# A minibinder against a GIY-YIG domain protein, swap by swap

Our starting design is a minibinder of 63 residues, set with two helices and their connecting loop against a GIY-YIG catalytic domain-containing protein.

Target: MERVIYVGDAKDVIKRILTNHCRGNVEGSAFRKHVAESMGYKIKTTYRSSGSKKVRIDHPNPSEAEKKITAYIRSGKWKYVICDSYEEAHDFQWYVIERLKPLLNKDCKAWNSKNFQRCQILLNQLESSKALDCEQLKNALSGPGVYVFYHTENLNYLGDK

Starting design: MPAELSEREREDAMQQMYEIGLRRYGDSFEPGSAAYDEFQRLIDAYLDVNDFDPAGFEAWLNS

In silico complex, binder last:
Amino acid sequence: MERVIYVGDAKDVIKRILTNHCRGNVEGSAFRKHVAESMGYKIKTTYRSSGSKKVRIDHPNPSEAEKKITAYIRSGKWKYVICDSYEEAHDFQWYVIERLKPLLNKDCKAWNSKNFQRCQILLNQLESSKALDCEQLKNALSGPGVYVFYHTENLNYLGDK
Amino acid sequence: MPAELSEREREDAMQQMYEIGLRRYGDSFEPGSAAYDEFQRLIDAYLDVNDFDPAGFEAWLNS
């Protein structure tokens, strides 16, 4: 049974999925960070000399942990929709989170309806689209929009919250 | 406020930095690869003394 795991928005949906989520690390992807925590990894934040945060998996071999996260993500599927603008995508993302209740999106902010009928159209479009893996997304046309990650394996060993 | 990037702003900046790495190393640019580890060290070296600025990072790499 496929579960809705994560919802996000981006100015360039395909690049965000392929670059940050399918190939990145926990510093460049909040999604990867949540997956890491769901797998039982701890996140270590340190600070560079410049004062900027440095975010890594707190593990003797962080690269091996990142490989497991990558394997999980690449075994799942994505749906997405391209919106007319990033502002529309950002609003629509909250509508999708409220409706689909993704496992890893635990943000408490309430969605304010700006265009309910438009959001219904976009959600129908999203849910009717073909679910694709990372390899299939490489040639997809991109733009601002909303994406949804699905997986058959539920990440519940962090316990219920 | 250059020291406090939002999670979204960090993802945007890191996307651009990783894309520089992907252009330089191609499909071998994966977490855990030698190319990825080296590029991450270069990102960290740049960020030790600079803001999260992908264009500045790319210029620094080419200098």

The binder's first helix runs along the target's Lys15, Arg16, Thr19 and Asn20 and the loop from Gly24 to Ser29. The connecting loop passes the target's Arg23 and Arg74, and the second helix brings binder Asp44 to target Arg48, Lys54 and Arg56.

Every structure and every change in binding here is a computed prediction, with no experimental observation behind it. We compare each variant with the incumbent, the best design up to that point.

## G32A

We begin with G32A, which leaves the score about level. Binder Gly32 only grazes the target's Ser63 and Lys67, and alanine's added methyl brings no firmer contact.

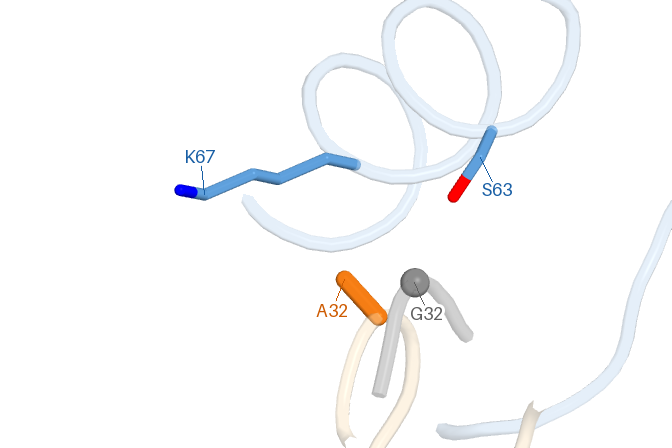
G32A beside target Ser63 and Lys67, with the old side chain in gray, the new one in orange and target residues in blue. The close-ups each come from a single predicted structure, whose polar contacts are dashed; the text counts only contacts that most of the models share.

## E4Y

E4Y makes neither a better nor a poorer predicted binder. Binder Glu4 forms a salt bridge with target Lys53, whereas tyrosine finds no steady partner. That bridge appears to be dispensable.

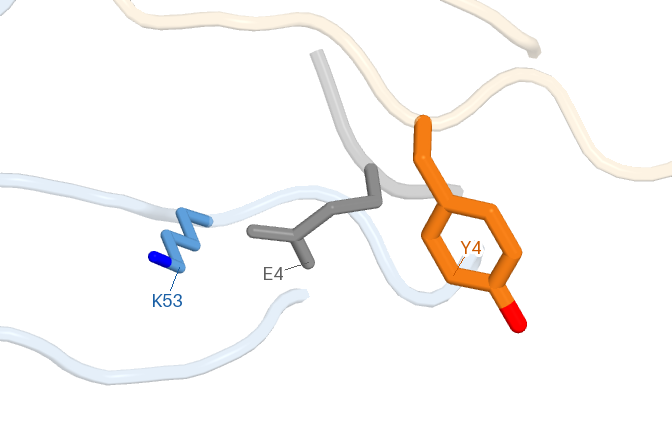
E4Y with the target's Lys53.

## L47K

L47K also ties with the incumbent. Like leucine, the binder's new lysine rests against target Arg48 and hydrogen-bonds to Ser50 through the backbone. It adds a salt bridge to target Glu27 but puts positive charge near Arg48, and these effects may cancel.

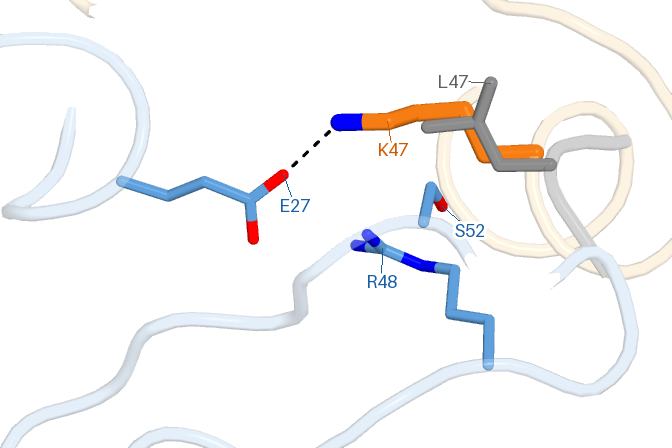
L47K among target Glu27, Arg48 and Ser52.

## N50Q

With N50Q, predicted binding is essentially unchanged. Binder Asn50 only brushes target Ser50, as does the longer glutamine. We still hold the starting design.

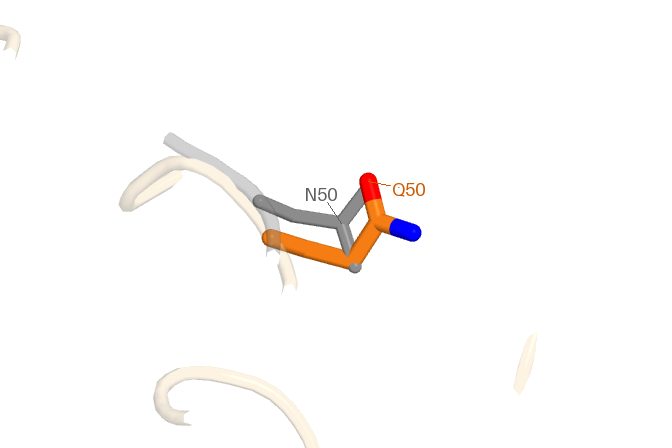
N50Q, with no target residue near enough to be drawn.

## Y18W

Y18W is superior by the score and becomes the incumbent. Binder Tyr18 lies against target Thr19 and Gly24 and hydrogen-bonds to Asn25. Tryptophan gives up that bond but spreads across Thr19, Asn20, Gly24, Asn25 and Gly28. Glycines leave the backbone exposed, so a broad, flat ring plausibly suits this patch.

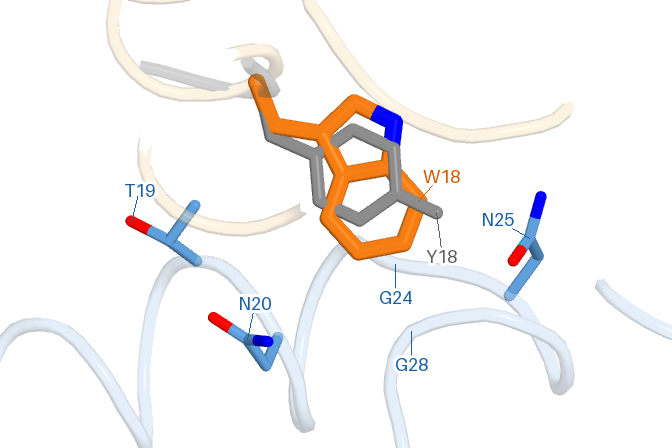
Y18W against target Thr19, Asn20, Gly24, Asn25 and Gly28.

## R8E

Reversing a charge with R8E makes no real difference to the score. Binder Arg8 bonds to target Asp9 and Tyr86, but sits near the positive Arg16. Glutamate still touches Tyr86 and now faces a like charge in Asp9. With both signs nearby, either residue may be a compromise. Arg8 stays.

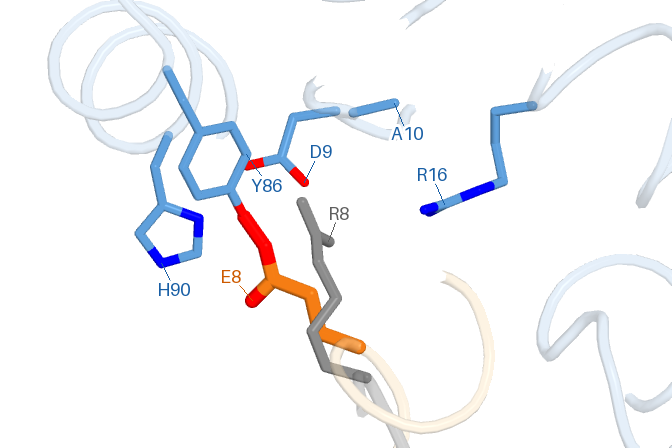
R8E near target Asp9, Arg16 and Tyr86.

## L22Y

L22Y gives a poorer predicted binder. Leucine and tyrosine both lean on target Arg23, while binder Arg10 loses touch with target Glu27. The ring may be too bulky, though the contacts do not clearly explain the loss.

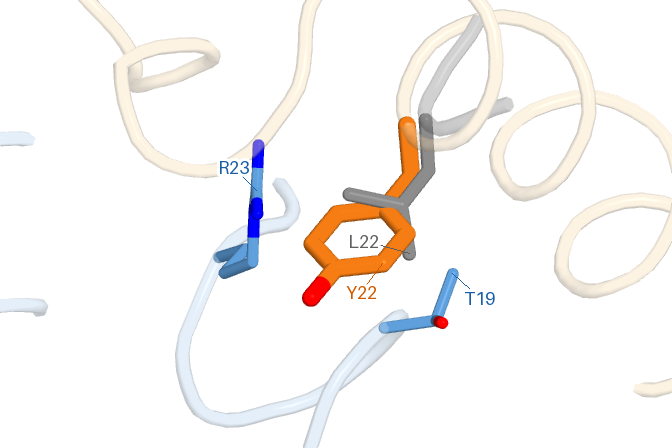
L22Y beside target Thr19 and Arg23.

## E11R

E11R is far inferior by the score. Binder Glu11 forms a salt bridge with target Arg16, fits against Gly28 and Ser29, and hydrogen-bonds to the backbone of Ala30. Arginine instead reaches Asp9 and Tyr86, bringing positive charge close to Arg16. Binder Glu7 also loses target Ala30 and Lys33, so the disruption seems to spread along the helix.

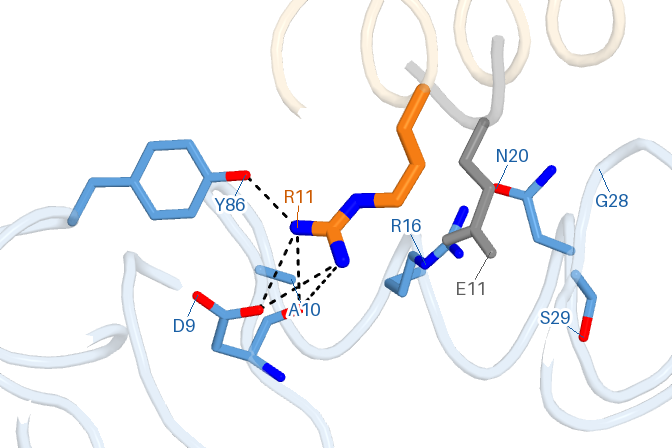
E11R with target Asp9, Arg16, Gly28, Ser29 and Tyr86.

## E11K

Lysine at the same position, E11K, likewise makes a much poorer predicted binder. It touches target Gly28 and bonds to the backbone of Glu27, but glutamate's links to Arg16 and Ala30 are gone, and binder Glu7 again lets go. The site apparently needs a group that can both pair with arginine and accept a backbone hydrogen bond.

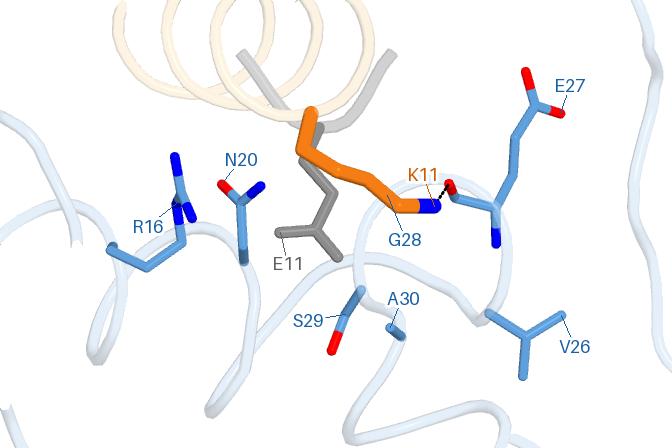
E11K near target Arg16, Glu27, Gly28 and Ala30.

## D12Y

The next swap, D12Y, is inferior by the score. Binder Asp12 also has a salt bridge to target Arg16, whereas tyrosine only skims Lys11 and Arg16. Binder Trp18 slips off target Asn20 and Gly24 too. An acid here probably helps seat the helix.

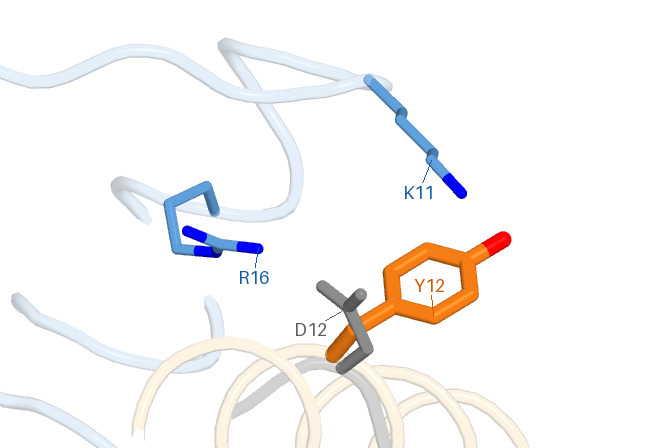
D12Y beside target Lys11 and Arg16.

## E30D

E30D comes out even with the incumbent. The shorter acid keeps the binder loop's salt bridge to target Arg74 and adds one to Arg23. An extra charge pair need not pay, perhaps because water competes for it, and we keep Glu30.

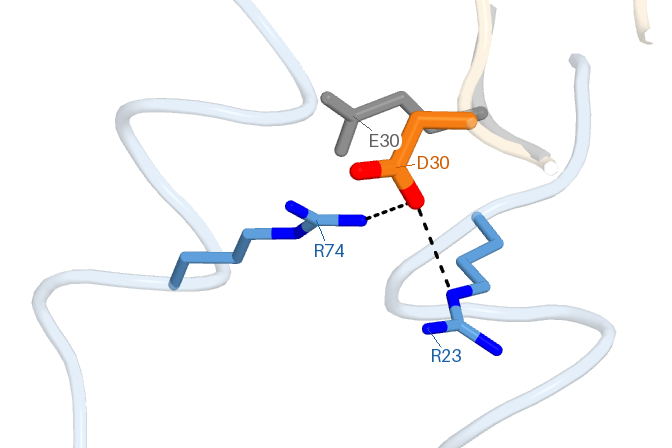
E30D with target Arg23 and Arg74.

## L22W

Back at binder position 22, L22W yields a poorer predicted binder. Tryptophan retains leucine's contact with target Arg23 and reaches Thr19, but binder Trp18 loses Thr19 and Asn20. Both aromatics have now fallen short here, which suggests limited room.

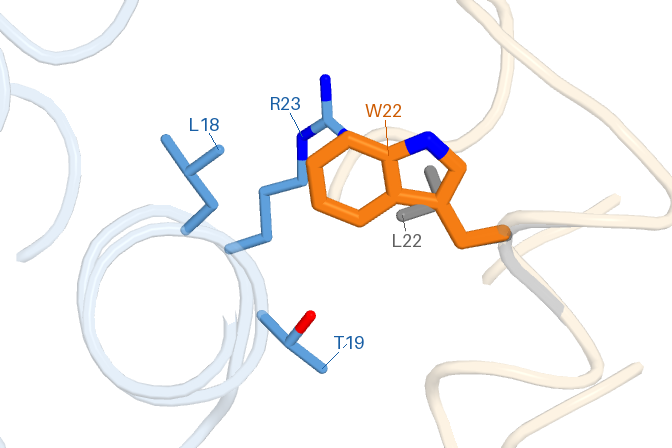
L22W near target Leu18, Thr19 and Arg23.

## E4S and W18Y

Together, E4S and W18Y are inferior by the score. Binder Ser4 drops glutamate's contact with target Lys53. Tyr18 regains its hydrogen bond to target Asn25 but no longer covers Asn20 or Gly28. The earlier single swaps point toward the lost tryptophan, although serine has not been tested alone.

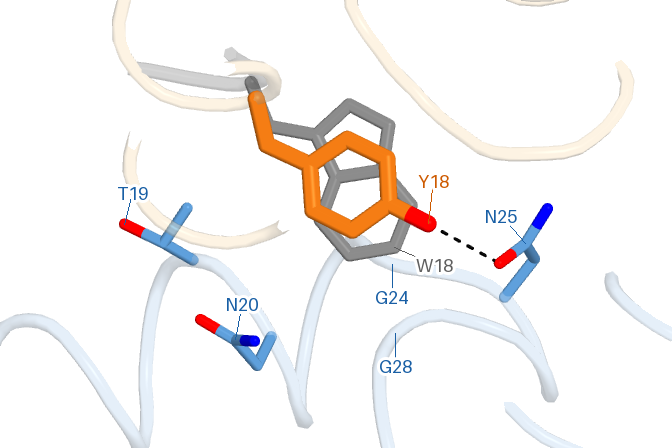
W18Y against target Thr19, Asn20, Gly24, Asn25 and Gly28.

## E7D and E11Q

E7D with E11Q produces a far poorer predicted binder. The binder's shorter Asp7 loses target Ala30 and Lys33. Gln11 resembles glutamate in shape and keeps Asn20 and Gly28, but lacks the Arg16 salt bridge and the bond to Ala30. Reach and charge may both matter, and this variant cannot separate them.

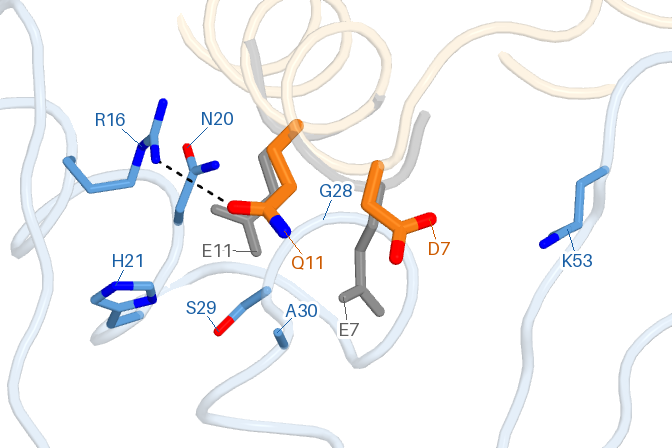
E7D and E11Q with target Arg16, Asn20, Gly28, Ala30 and Lys53.

## R8A and G32V

The pair R8A and G32V is inferior by a wide margin in the score. Binder Ala8 has none of arginine's contacts with target Asp9 and Tyr86, and Val32 loses glycine's faint touch on Lys67. Binder Trp18 also leaves much of its patch. Stripping position 8 could be responsible, as could a branched residue straining the loop.

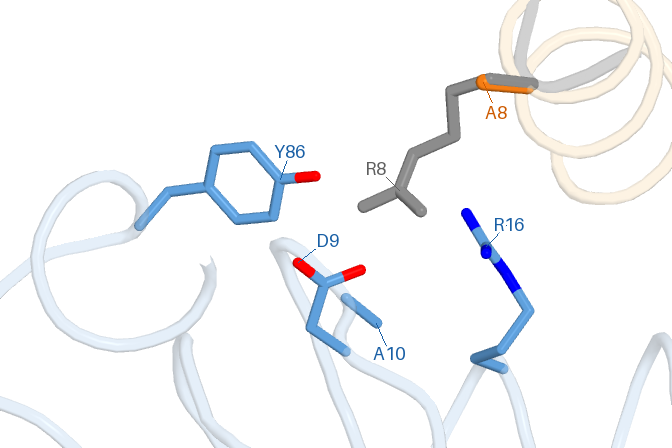
R8A near target Asp9, Ala10, Arg16 and Tyr86.

## P31A

P31A makes a better predicted binder, and we carry it forward with Trp18. Binder Pro31 simply rests against target Arg23. Alanine forms a backbone-to-backbone hydrogen bond with that residue and touches Glu66, while binder Tyr36 engages target Asn25. Proline has no amide hydrogen to donate, so freeing the backbone is a plausible explanation.

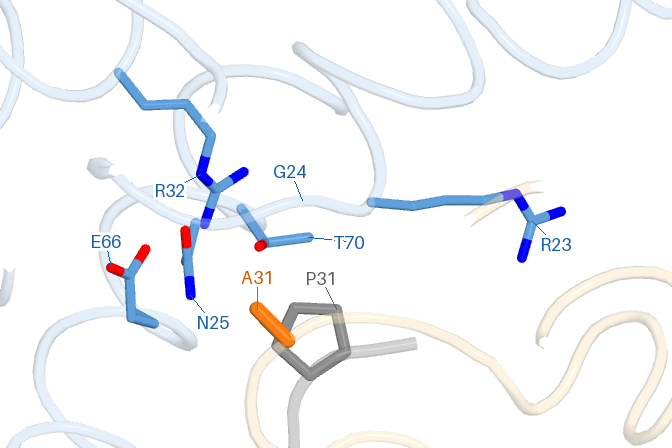
P31A among target Arg23, Gly24, Asn25 and Glu66.

## E11W and Y36D

Combining E11W and Y36D leaves the design inferior by the score. Binder Trp11 lies against target Gly28 and Ala30 but forfeits the Arg16 salt bridge. Asp36 trades tyrosine's hold on target Asn25 for a salt bridge to Arg23. The result fits a preference for Glu11, though either swap could contribute.

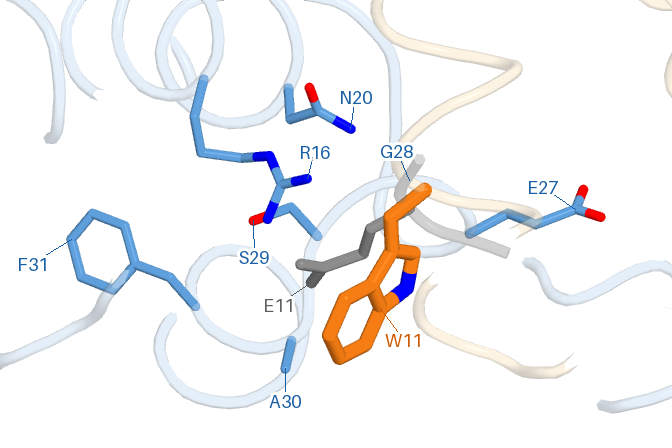
E11W with target Arg16, Asn20, Gly28 and Ala30.

## R8E and Y36F

R8E with Y36F is superior by the score and replaces the incumbent. Binder Glu8 gives up arginine's bonds to target Asp9 and Tyr86 and, though still near the negative Asp9, now pairs with Arg16. Phe36 sheds the hydrogen bond to target Asn25 and lies against both Gly24 and Asn25. Binder Asp12 gains a salt bridge to target Lys11. R8E alone was neutral earlier, but on a different incumbent and without the Arg16 bridge, so we cannot credit either swap alone.

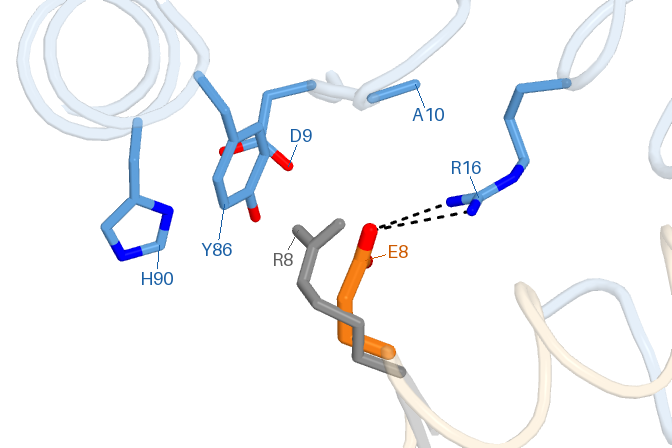
R8E near target Asp9, Arg16 and Tyr86.

## What this target wants

That last variant is the best overall. It carries R8E, Y18W, P31A and Y36F, and is a far better predicted binder than the start, with a confidently modelled interface.

Final design: MPAELSEEEREDAMQQMWEIGLRRYGDSFEAGSAAFDEFQRLIDAYLDVNDFDPAGFEAWLNS

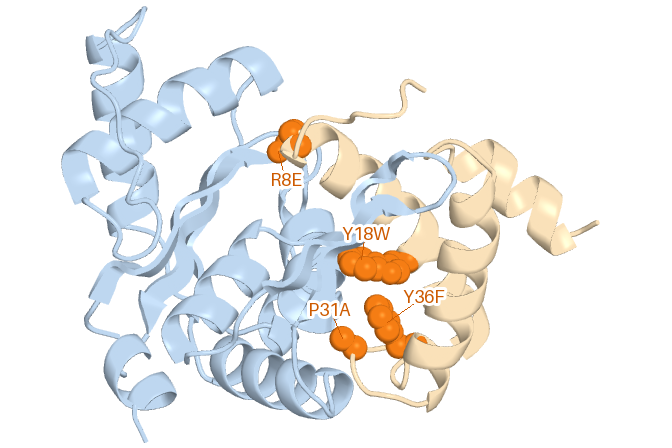
The final complex, with the target in pale blue, the binder in pale orange and the side chains that differ from the start as orange spheres.

The predictions favor acids around the target's Arg16: above all binder Glu11, supported by Asp12 and, in the final design, Glu8. They favor tryptophan at binder position 18, across the target's glycine-rich loop, and alanine at 31, with its backbone free to bond to target Arg23. Phenylalanine at 36 fits over target Gly24 and Asn25, though its own contribution is untested.

Binder Glu7 and Asp44 retain salt bridges to target Lys33 and the Arg48, Lys54 and Arg56 cluster, respectively, but neither was changed alone. Binder positions 4, 30, 47 and 50 each tolerate the single swap tried there, and 32 accepts alanine.

The predictions argue against positive charge at binder position 11, tyrosine in place of Asp12, and large aromatics in place of Leu22. More tentatively, since these swaps came in pairs, they discourage neutral residues at 11, a shorter acid at 7, alanine at 8, valine at 32 and aspartate at 36.